Engineer: The target is a bacterial sulfur relay protein of the TusE/DsrC/DsvC family: MPTIEHNGSSFTVDEDGFLTRGMEEWNEHWIDYVKGVEGIGDLTDEHRKVIDTLQDYYKKNGIAPMVRILSKTTGFPLKRIYELFPSGPGKGACKMAGLPKPTGCV

The starting antibody Fv, numbered sequentially along each chain, is: VH: QVQLVQSGAEVKKPGSSVKVSCKASGGTFSNYYVSWVRQAPGQGLEWMGGIRPIFGVTNYAQKFQGRVTITADESTSTAYMELSSLRSEDTAVYYCARTTFFTRWSGMDVWGQGTTVTVSS VL: QSVLTQPPSVSEAPRQRVTISCSGSSSNIGYRPVNWYQQLPGKAPKLLIYYSNQRASGVSDRFSGSKSGTSASLAISGLQSEDEADYYCAAYDVNTNAWVFGGGTQLTVL

Predicted structure:
Amino acid sequence: MPTIEHNGSSFTVDEDGFLTRGMEEWNEHWIDYVKGVEGIGDLTDEHRKVIDTLQDYYKKNGIAPMVRILSKTTGFPLKRIYELFPSGPGKGACKMAGLPKPTGCV
Amino acid sequence: QVQLVQSGAEVKKPGSSVKVSCKASGGTFSNYYVSWVRQAPGQGLEWMGGIRPIFGVTNYAQKFQGRVTITADESTSTAYMELSSLRSEDTAVYYCARTTFFTRWSGMDVWGQGTTVTVSS
Amino acid sequence: QSVLTQPPSVSEAPRQRVTISCSGSSSNIGYRPVNWYQQLPGKAPKLLIYYSNQRASGVSDRFSGSKSGTSASLAISGLQSEDEADYYCAAYDVNTNAWVFGGGTQLTVL
Repeated sequence: MPTIEHNGSSFTVDEDGFLTRGMEEWNEHWIDYVKGVEGIGDLTDEHRKVIDTLQDYYKKNGIAPMVRILSKTTGFPLKRIYELFPSGPGKGACKMAGLPKPTGCV
Repeated sequence: QVQLVQSGAEVKKPGSSVKVSCKASGGTFSNYYVSWVRQAPGQGLEWMGGIRPIFGVTNYAQKFQGRVTITADESTSTAYMELSSLRSEDTAVYYCARTTFFTRWSGMDVWGQGTTVTVSS
Repeated sequence: QSVLTQPPSVSEAPRQRVTISCSGSSSNIGYRPVNWYQQLPGKAPKLLIYYSNQRASGVSDRFSGSKSGTSASLAISGLQSEDEADYYCAAYDVNTNAWVFGGGTQLTVL
């Protein structure tokens, strides 16, 4: 499994760029690496709220939320979530949050 | 609702160490970040360090590196902060606080009541 | 010297509006959310604002936060005597991997 170095942190990723150890290996510098890879502009407090919501939901439920649940919980319209994460909540937001690669609409 | 309950006040001599406990009651801190923040008399808030209890991952403010040790016991929902080589300027109220979420950028929404540590000769 | 800069004190009459400023840098306020805490005399701090502009649970809509560049502001409208407290801004600094606080602002309602 490839290992990447970013800002003094070391991350092990799969072939799709997801953390192989998920949130165990995750730290706040991971989002800065994924920002560059996903071509996201400036990270905002809205991006961080989406990440917090994803991690919290996953810790409580063992799965990533469906996008409608994410929208409801963050209070952001679905359109806004896609503006924040152009690759979508699955590839973009879940990857950045250190969640496993989703199957389905997240 | 979750509460953080800290150990009682302590009076210490210079050169000794103190260990303050912080127990989650009515909830947990395992999926959160737990910080220790101190406040000297008449002074502002000063972050000392914290721990991500589920993984045991710590980080410390540079000022306290080498003197502070933060630990957590998942089985008792208790975090600990130990400060060694105490000096008079370490006299302060010591707070534990839990973040709103797992991340270190989320706000600290649950605070302990504070533990007064007095360092005097 | 605190990493984030706040005025040491502010005062304003009841029912009026006051703002408390907080100045930081690109590695803290400019890159991470700002939090605001209220500390009543003899009490632990209480979270008022997180994500720079979101009110914590149970916090009156008289409190609002904003952020622009490396600066943040807490506004309190309809001032009441129970608003007399110390107010701290805070943010996580990505260069030092530490929470940083402002020096605190003592609010007096005259």

All structures and binding effects here are computed, not measured.

What does H:Trp105Tyr/H:Ser106Ala/L:Ser52Phe do?

Analyst: Predicted affinity is far lower. In the parent sequence, H:Trp105 in CDR-H3 lies against the target's Trp26, Glu28, Ile31, Arg48, Ile51 and Asp52, and hydrogen-bonds to Asp52. H:Ser106 only grazes Asp52, while L:Ser52 hydrogen-bonds to Asp45. The mutant has no reliable pose, but a smaller ring and a lost hydroxyl are plausible costs.

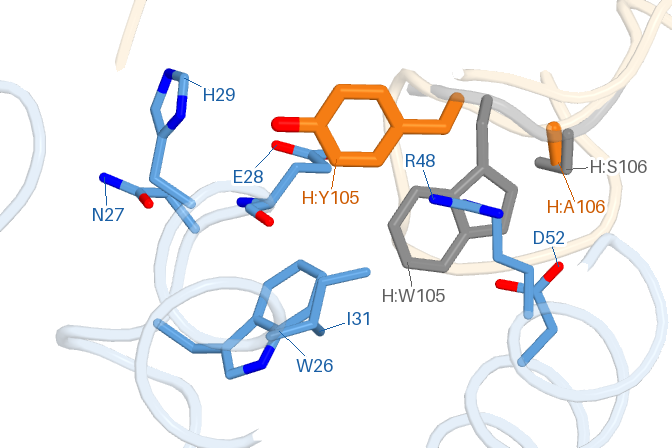
H:Trp105Tyr/H:Ser106Ala overlaid on the parent pose near target Trp26, Arg48 and Asp52, with old side chains gray, new ones orange and target residues blue. The close-ups each come from a single predicted structure, whose polar contacts are dashed; the text goes by what most predictions agree on, which may be fewer bonds.

Engineer: What about H:Asn31Tyr/L:Asn97Leu/L:Trp99Thr?

Analyst: This mutant is predicted to bind better and becomes the parent sequence. In CDR-H1, H:Tyr31 keeps the contact with target Lys59 and also reaches Met23. In CDR-L3, L:Leu97 trades a hydrogen bond to target His29 for packing against it, while L:99 has no consistent contact before or after. Elsewhere, H:Tyr32 gains a hydrogen bond to Lys59 and H:Arg104 loses its salt bridge to Glu28. Extra nonpolar contact may help, though no single mutation can take the credit.

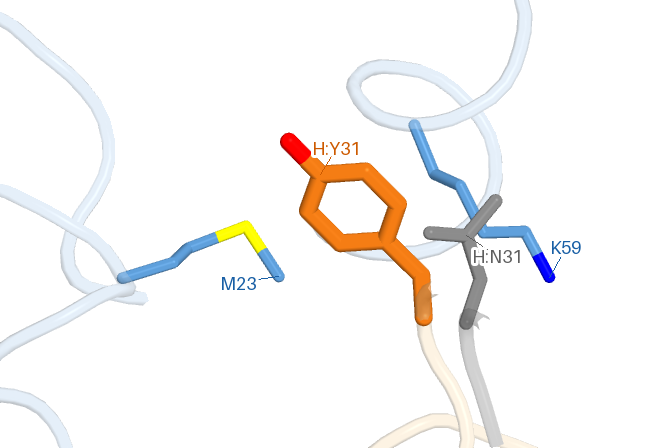
H:Asn31Tyr beside target Met23 and Lys59.

Engineer: How does H:Tyr31Asn/H:Phe55Leu/L:Arg32Asn fare?

Analyst: Predicted affinity increases, making this the new parent sequence. In CDR-L1, L:Arg32 had a salt bridge to target Asp32 and a hydrogen bond to the Glu28 backbone, but sat near the positive Arg48. Neutral L:Asn32 gives up those bonds and hydrogen-bonds to Arg48 instead, so relief of repulsion may contribute. The restored H:Asn31 hydrogen-bonds to Lys59, as H:Tyr32 stops doing so. H:Leu55 in CDR-H2 stays against Glu24, and both heavy-chain positions let go of Met23.

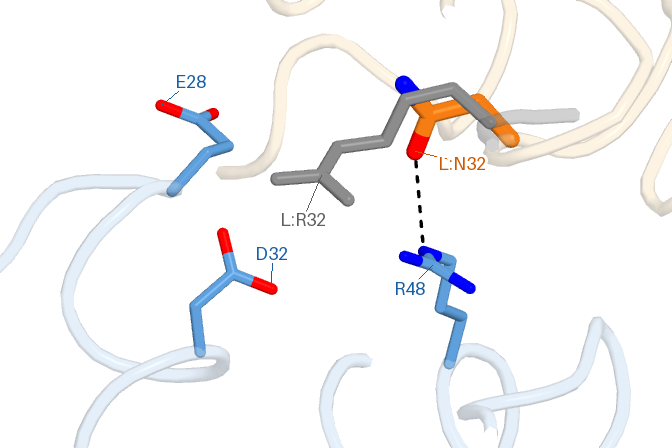
L:Arg32Asn with target Glu28, Asp32 and Arg48.

Engineer: And H:Phe102Tyr/L:Gly30Arg/L:Asn32Arg?

Analyst: Predicted affinity decreases sharply. H:Tyr102 keeps the phenylalanine's packing on target Met23 and Trp26 and adds Lys59, while L:30 still makes no lasting contact. L:Arg32 replaces the hydrogen bond to Arg48 with a like-charge encounter, a likely penalty. L:Tyr31 also gains contact with Asp42 but loses its hydrogen bond to target Asp32, and H:Arg104 stops packing against Glu28.

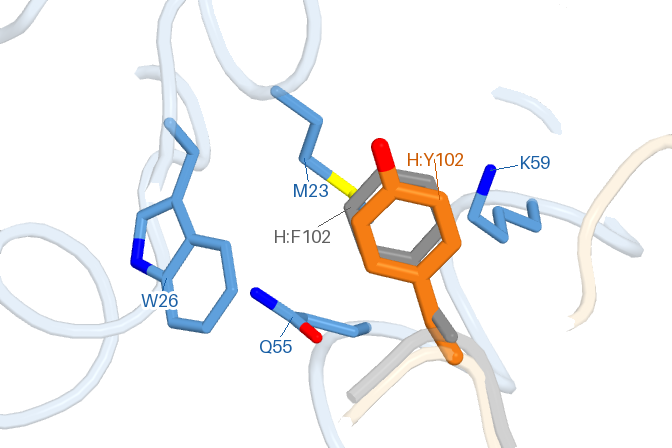
H:Phe102Tyr among target Met23, Trp26, Gln55 and Lys59.

Engineer: What happens with H:Ile54Asp/H:Phe102Tyr/L:Asn32Arg?

Analyst: It is predicted to bind much worse, and no dependable pose emerges. H:Ile54 only brushed target Lys59, so little direct contact is at stake there. The other two mutations recur from the previous mutant, which casts suspicion on a hydroxyl near Met23 and Trp26 or a positive charge near Arg48, without separating them.

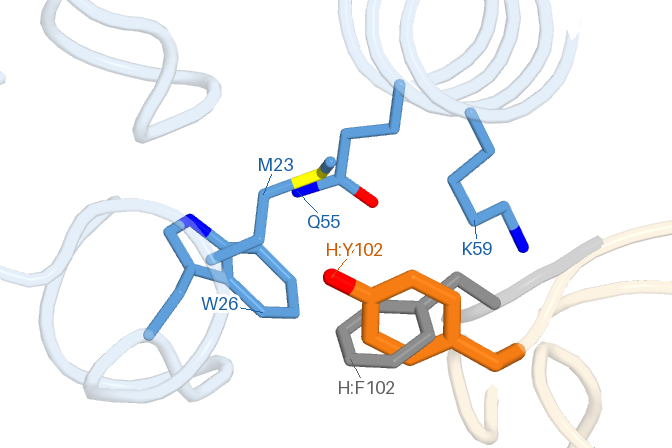
H:Phe102Tyr with target Met23, Trp26, Gln55 and Lys59.

Engineer: Where does H:Asn31Asp/H:Trp105Tyr/L:Pro33Ile land?

Analyst: Predicted affinity is much lower. H:Tyr105 retains target Glu28, Arg48 and the hydrogen bond to Asp52, but loses Trp26, Ile31 and Ile51. That suggests tryptophan's larger ring is needed to reach the hydrophobic part of the site. H:Asp31 touches Lys59 through packing and a backbone hydrogen bond, forming no salt bridge. L:Ile33 rests on Asp45 and Arg48 as the proline did.

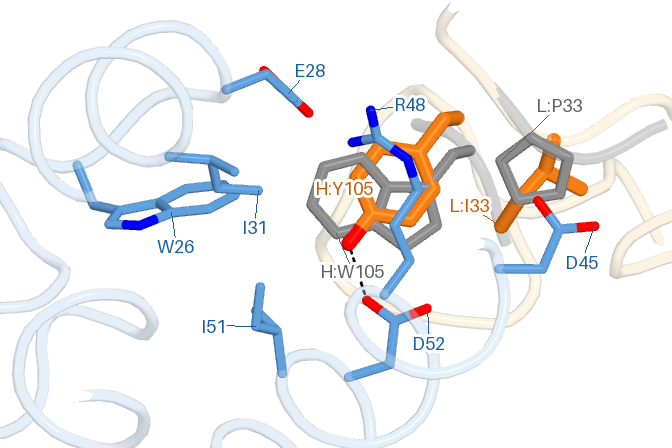
H:Trp105Tyr/L:Pro33Ile with target Trp26, Ile31, Asp45, Arg48, Ile51 and Asp52.

Engineer: How about H:Leu55Phe/L:Gln54Lys/L:Tyr92Gln?

Analyst: The mutant is predicted to bind far worse and cannot be placed reliably. L:Gln54 in CDR-L2 hydrogen-bonded to target Lys49, which a lysine could repel, and L:Tyr92 offered a ring for Glu28 to rest against. Phenylalanine at H:55 fitted beside Glu24 in earlier designs, so the light-chain mutations seem the likelier cause.

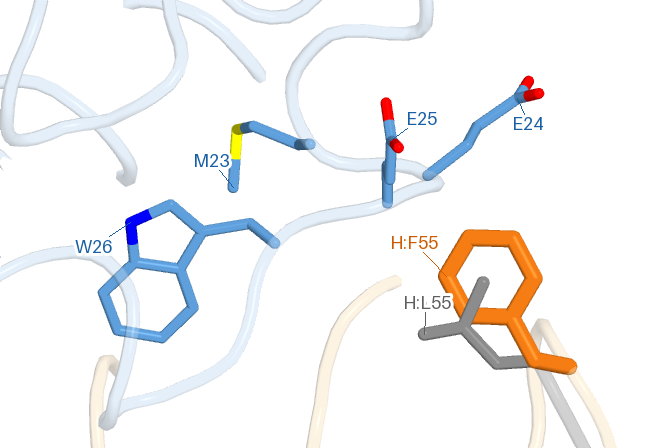
H:Leu55Phe overlaid on the parent pose near target Met23, Glu24 and Trp26.

Engineer: What is the result of H:Thr103Pro/H:Ser106Lys/L:Tyr51Arg?

Analyst: There is a large decrease in predicted affinity, with the pose left uncertain. H:Thr103 and L:Tyr51 both hydrogen-bonded to target Asp52, and also leaned on Trp26 and Lys49, respectively. Proline cannot donate a hydrogen bond. The new positive charges might suit Asp52, but could equally be repelled by nearby Arg48 and Lys49.

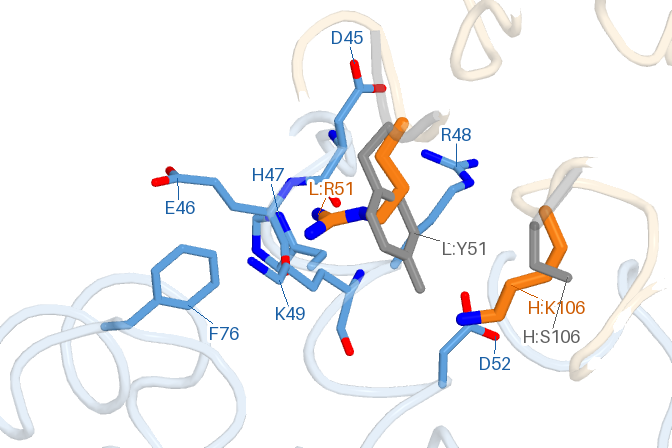
L:Tyr51Arg/H:Ser106Lys overlaid on the parent pose near target Arg48, Lys49 and Asp52.

Engineer: And H:Phe102Tyr/H:Thr103Gly/L:Tyr31Ile?

Analyst: Predicted affinity is far lower, and the model yields no trustworthy arrangement. Glycine removes the H:Thr103 side chain from target Trp26 and Asp52, and may loosen CDR-H3. L:Tyr31 had hydrogen bonds to target Asp32 and, through backbone, to Arg48; isoleucine has no polar side chain to offer. H:Tyr102 again appears only alongside other suspects.

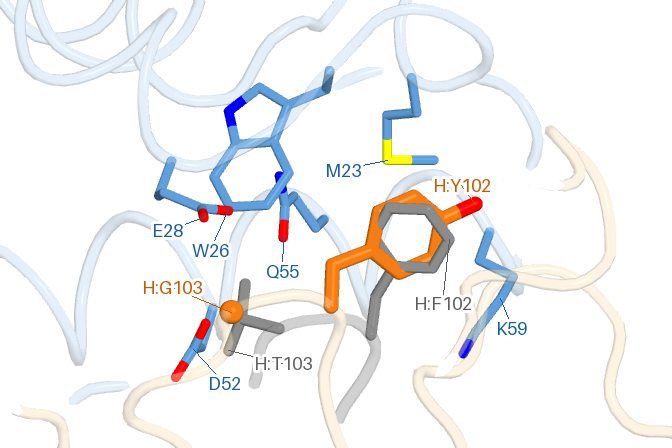
H:Phe102Tyr/H:Thr103Gly near target Met23, Trp26, Asp52 and Lys59.

Engineer: What does H:Asn31Gly/H:Phe102Leu/L:Tyr92Arg give?

Analyst: It gives a mutant predicted to bind much worse, with no settled pose. Glycine drops the H:Asn31 side chain that met target Lys59, and leucine offers Met23 and Trp26 less surface than H:Phe102 did. Arginine at L:92 could in principle pair with Glu28, but H:Arg52 already does, so the loss of packing may matter more.

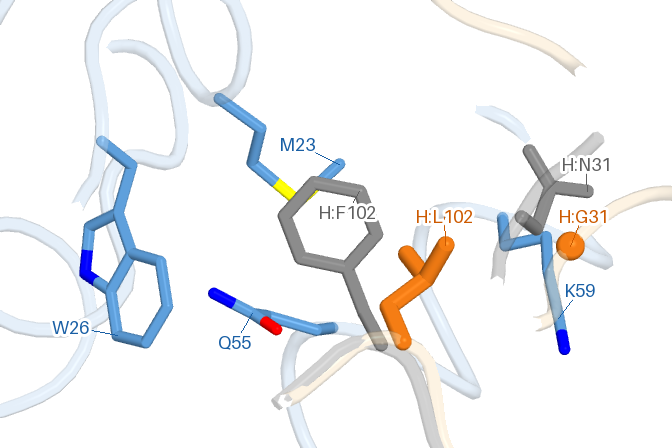
H:Phe102Leu/H:Asn31Gly beside target Met23, Trp26, Gln55 and Lys59.

Engineer: How does H:Asn31Leu/H:Ile54Thr/L:Asn32Arg compare?

Analyst: Predicted affinity decreases steeply. H:Leu31 still touches target Lys59 but loses the hydrogen bond, and H:Thr54 gives up isoleucine's faint contact with that residue. L:Arg32 once more sits near Arg48 without bonding to it. Every return to arginine here has accompanied a large decrease, which fits charge repulsion, although other mutations always came with it.

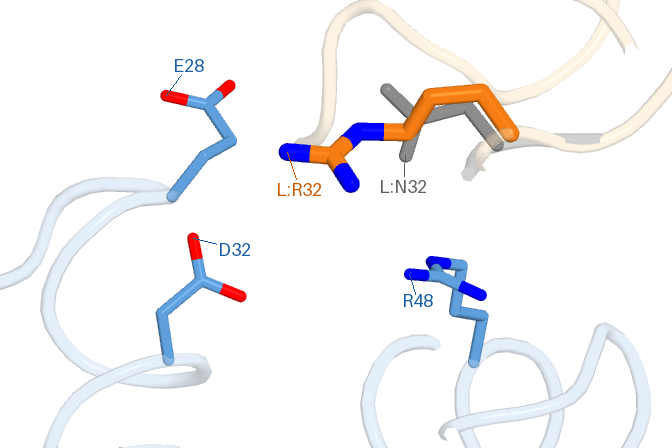
L:Asn32Arg with target Glu28, Asp32 and Arg48.

Engineer: What about H:Leu55Ile/L:Pro33Ala/L:Tyr51His?

Analyst: Predicted affinity is much lower, and the binding geometry is unresolved. H:Leu55 lay against target Glu24, L:Pro33 against Asp45 and Arg48, and L:Tyr51 against Lys49 and Asp52. Histidine may be too short to keep tyrosine's hydrogen bond to Asp52, and alanine may leave CDR-L1 less rigid, though neither idea is tested alone.

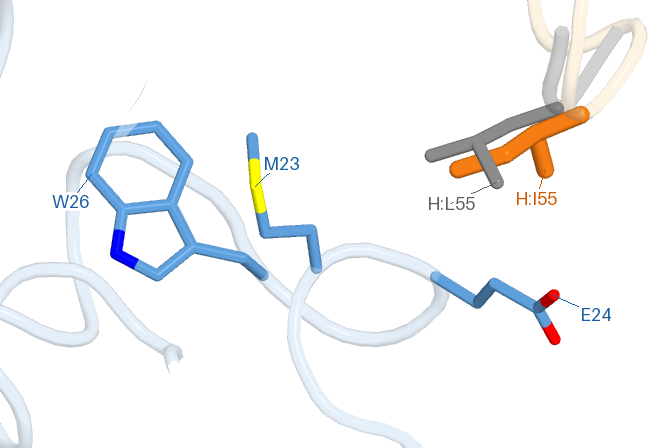
H:Leu55Ile overlaid on the parent pose near target Met23, Glu24 and Trp26.

Engineer: And H:Leu55His/H:Thr103Ile/L:Pro33Val?

Analyst: This one is predicted to bind far worse, with no convincing pose. Isoleucine keeps the branched shape of H:Thr103 but lacks a hydroxyl for target Asp52, and nonpolar bulk beside a carboxylate is probably costly. The changes facing Glu24, Asp45 and Arg48 could also contribute.

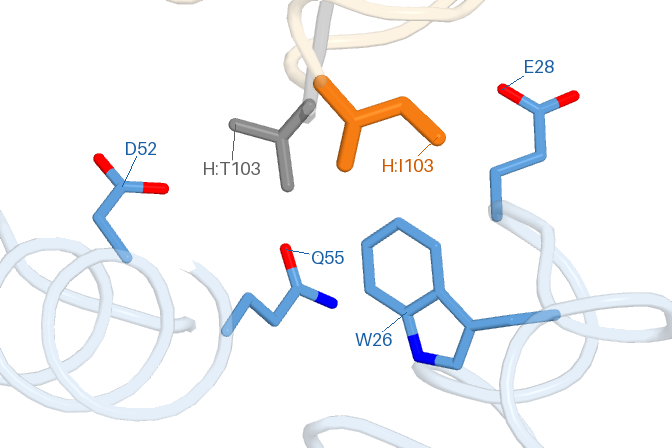
H:Thr103Ile among target Trp26, Glu28, Asp52 and Gln55.

Engineer: What happens with H:Leu55Ser/L:Tyr31His/L:Tyr51Pro?

Analyst: Predicted affinity decreases greatly, and the antibody takes a different pose. H:Ser55 and L:His31 make no persistent target contact, while L:Pro51 lands on Glu24, having left Lys49 and Asp52. The two light-chain tyrosines, hydrogen-bonded to target Asp32 and Asp52, probably helped fix the parent's orientation.

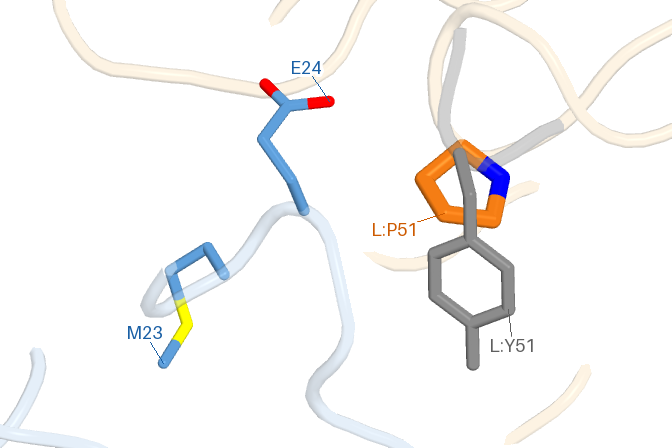
L:Tyr51Pro near target Met23 and Glu24, with the parent laid onto the mutant's pose.

Engineer: How does H:Leu55Phe/L:Pro33Asp/L:Leu97Ile do?

Analyst: It is predicted to bind much worse, again in an altered pose. L:Asp33 forms a salt bridge with target Arg48, but H:55 moves from Glu24 to Asp56 and L:97 from His29 to Trp26. The proline also touched Asp45, so an aspartate there may be repelled in the original orientation. A new salt bridge does not guarantee a better interface.

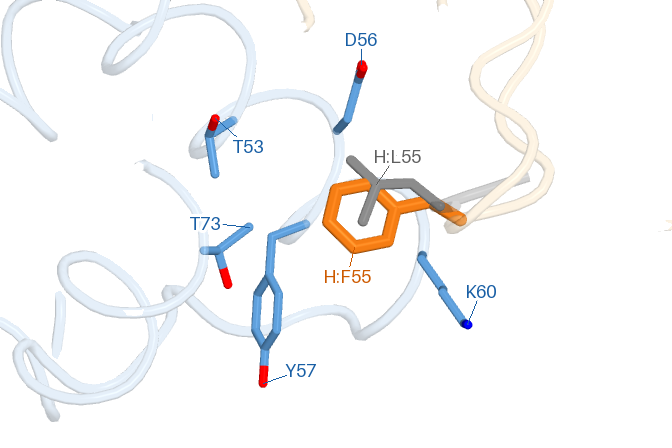
H:Leu55Phe near target Asp56, Tyr57 and Lys60, with the parent laid onto the mutant's pose.

Engineer: What about H:Phe102Arg/H:Ser106Arg/L:Ser52Glu?

Analyst: Predicted affinity is far lower, and no pose can be trusted. Arginine puts a charge where H:Phe102 covered target Met23 and Trp26, near Lys59. H:Arg106 adds bulk where serine just skimmed Asp52. Glutamate replaces the hydroxyl of L:Ser52, which bonded to Asp45, with a like charge. Any of these could be responsible.

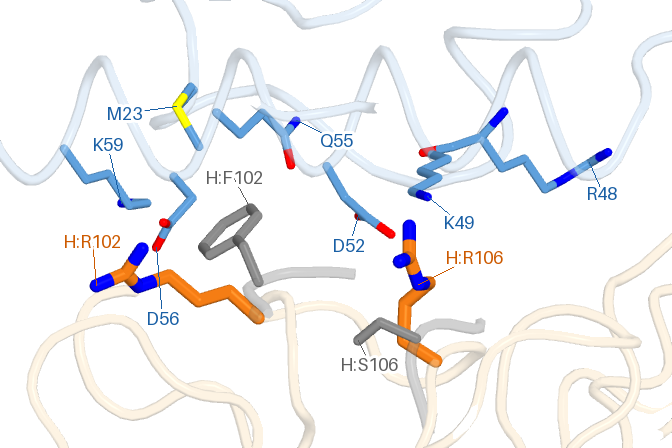
H:Phe102Arg/H:Ser106Arg overlaid on the parent pose near target Met23, Arg48, Asp52 and Lys59.

Engineer: Which design is best overall?

Analyst: The current parent sequence, carrying H:Phe55Leu/L:Arg32Asn/L:Asn97Leu/L:Trp99Thr, is predicted to bind far better than the start, with a confidently modelled interface: VH: QVQLVQSGAEVKKPGSSVKVSCKASGGTFSNYYVSWVRQAPGQGLEWMGGIRPILGVTNYAQKFQGRVTITADESTSTAYMELSSLRSEDTAVYYCARTTFFTRWSGMDVWGQGTTVTVSS VL: QSVLTQPPSVSEAPRQRVTISCSGSSSNIGYNPVNWYQQLPGKAPKLLIYYSNQRASGVSDRFSGSKSGTSASLAISGLQSEDEADYYCAAYDVNTLATVFGGGTQLTVL

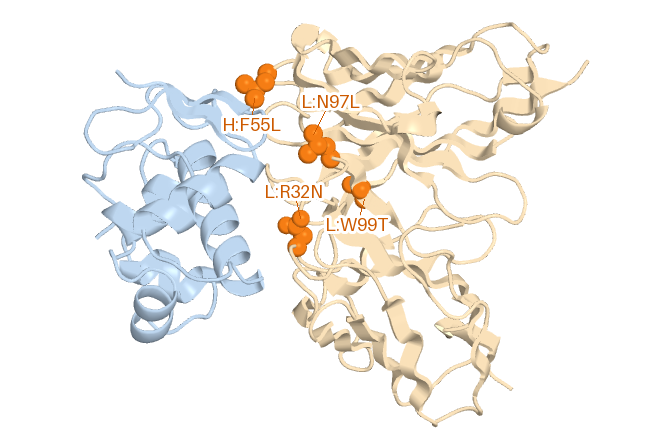
The whole final complex, with the target pale blue, the binder pale orange and side chains that differ from the start as orange spheres.

Engineer: What does this target want from a binder?

Analyst: The predictions favor an aromatic CDR-H3 core: H:Trp105 reaching the target's Trp26, Ile31 and Ile51, H:Phe102 covering Met23 and Trp26, and H:Phe101 against Asp52 and Asp56. Target Asp52 takes hydrogen bonds from H:Thr103, H:Trp105 and L:Tyr51.

Around that core, they favor neutral polar partners: L:Asn32 for Arg48, L:Gln54 for Lys49, H:Asn31 for Lys59, L:Tyr31 for Asp32 and L:Ser52 for Asp45. L:Pro33, L:Tyr92 and the leucines at H:55 and L:97 supply packing, while H:Arg52 and L:Lys67 keep salt bridges to Glu28 and Asp45.

Because the mutations came in groups, the cautions are inferences. The predictions argue against shrinking the core rings or making them more polar, removing the donors around Asp52, and placing a charge beside its like, especially arginine next to target Arg48.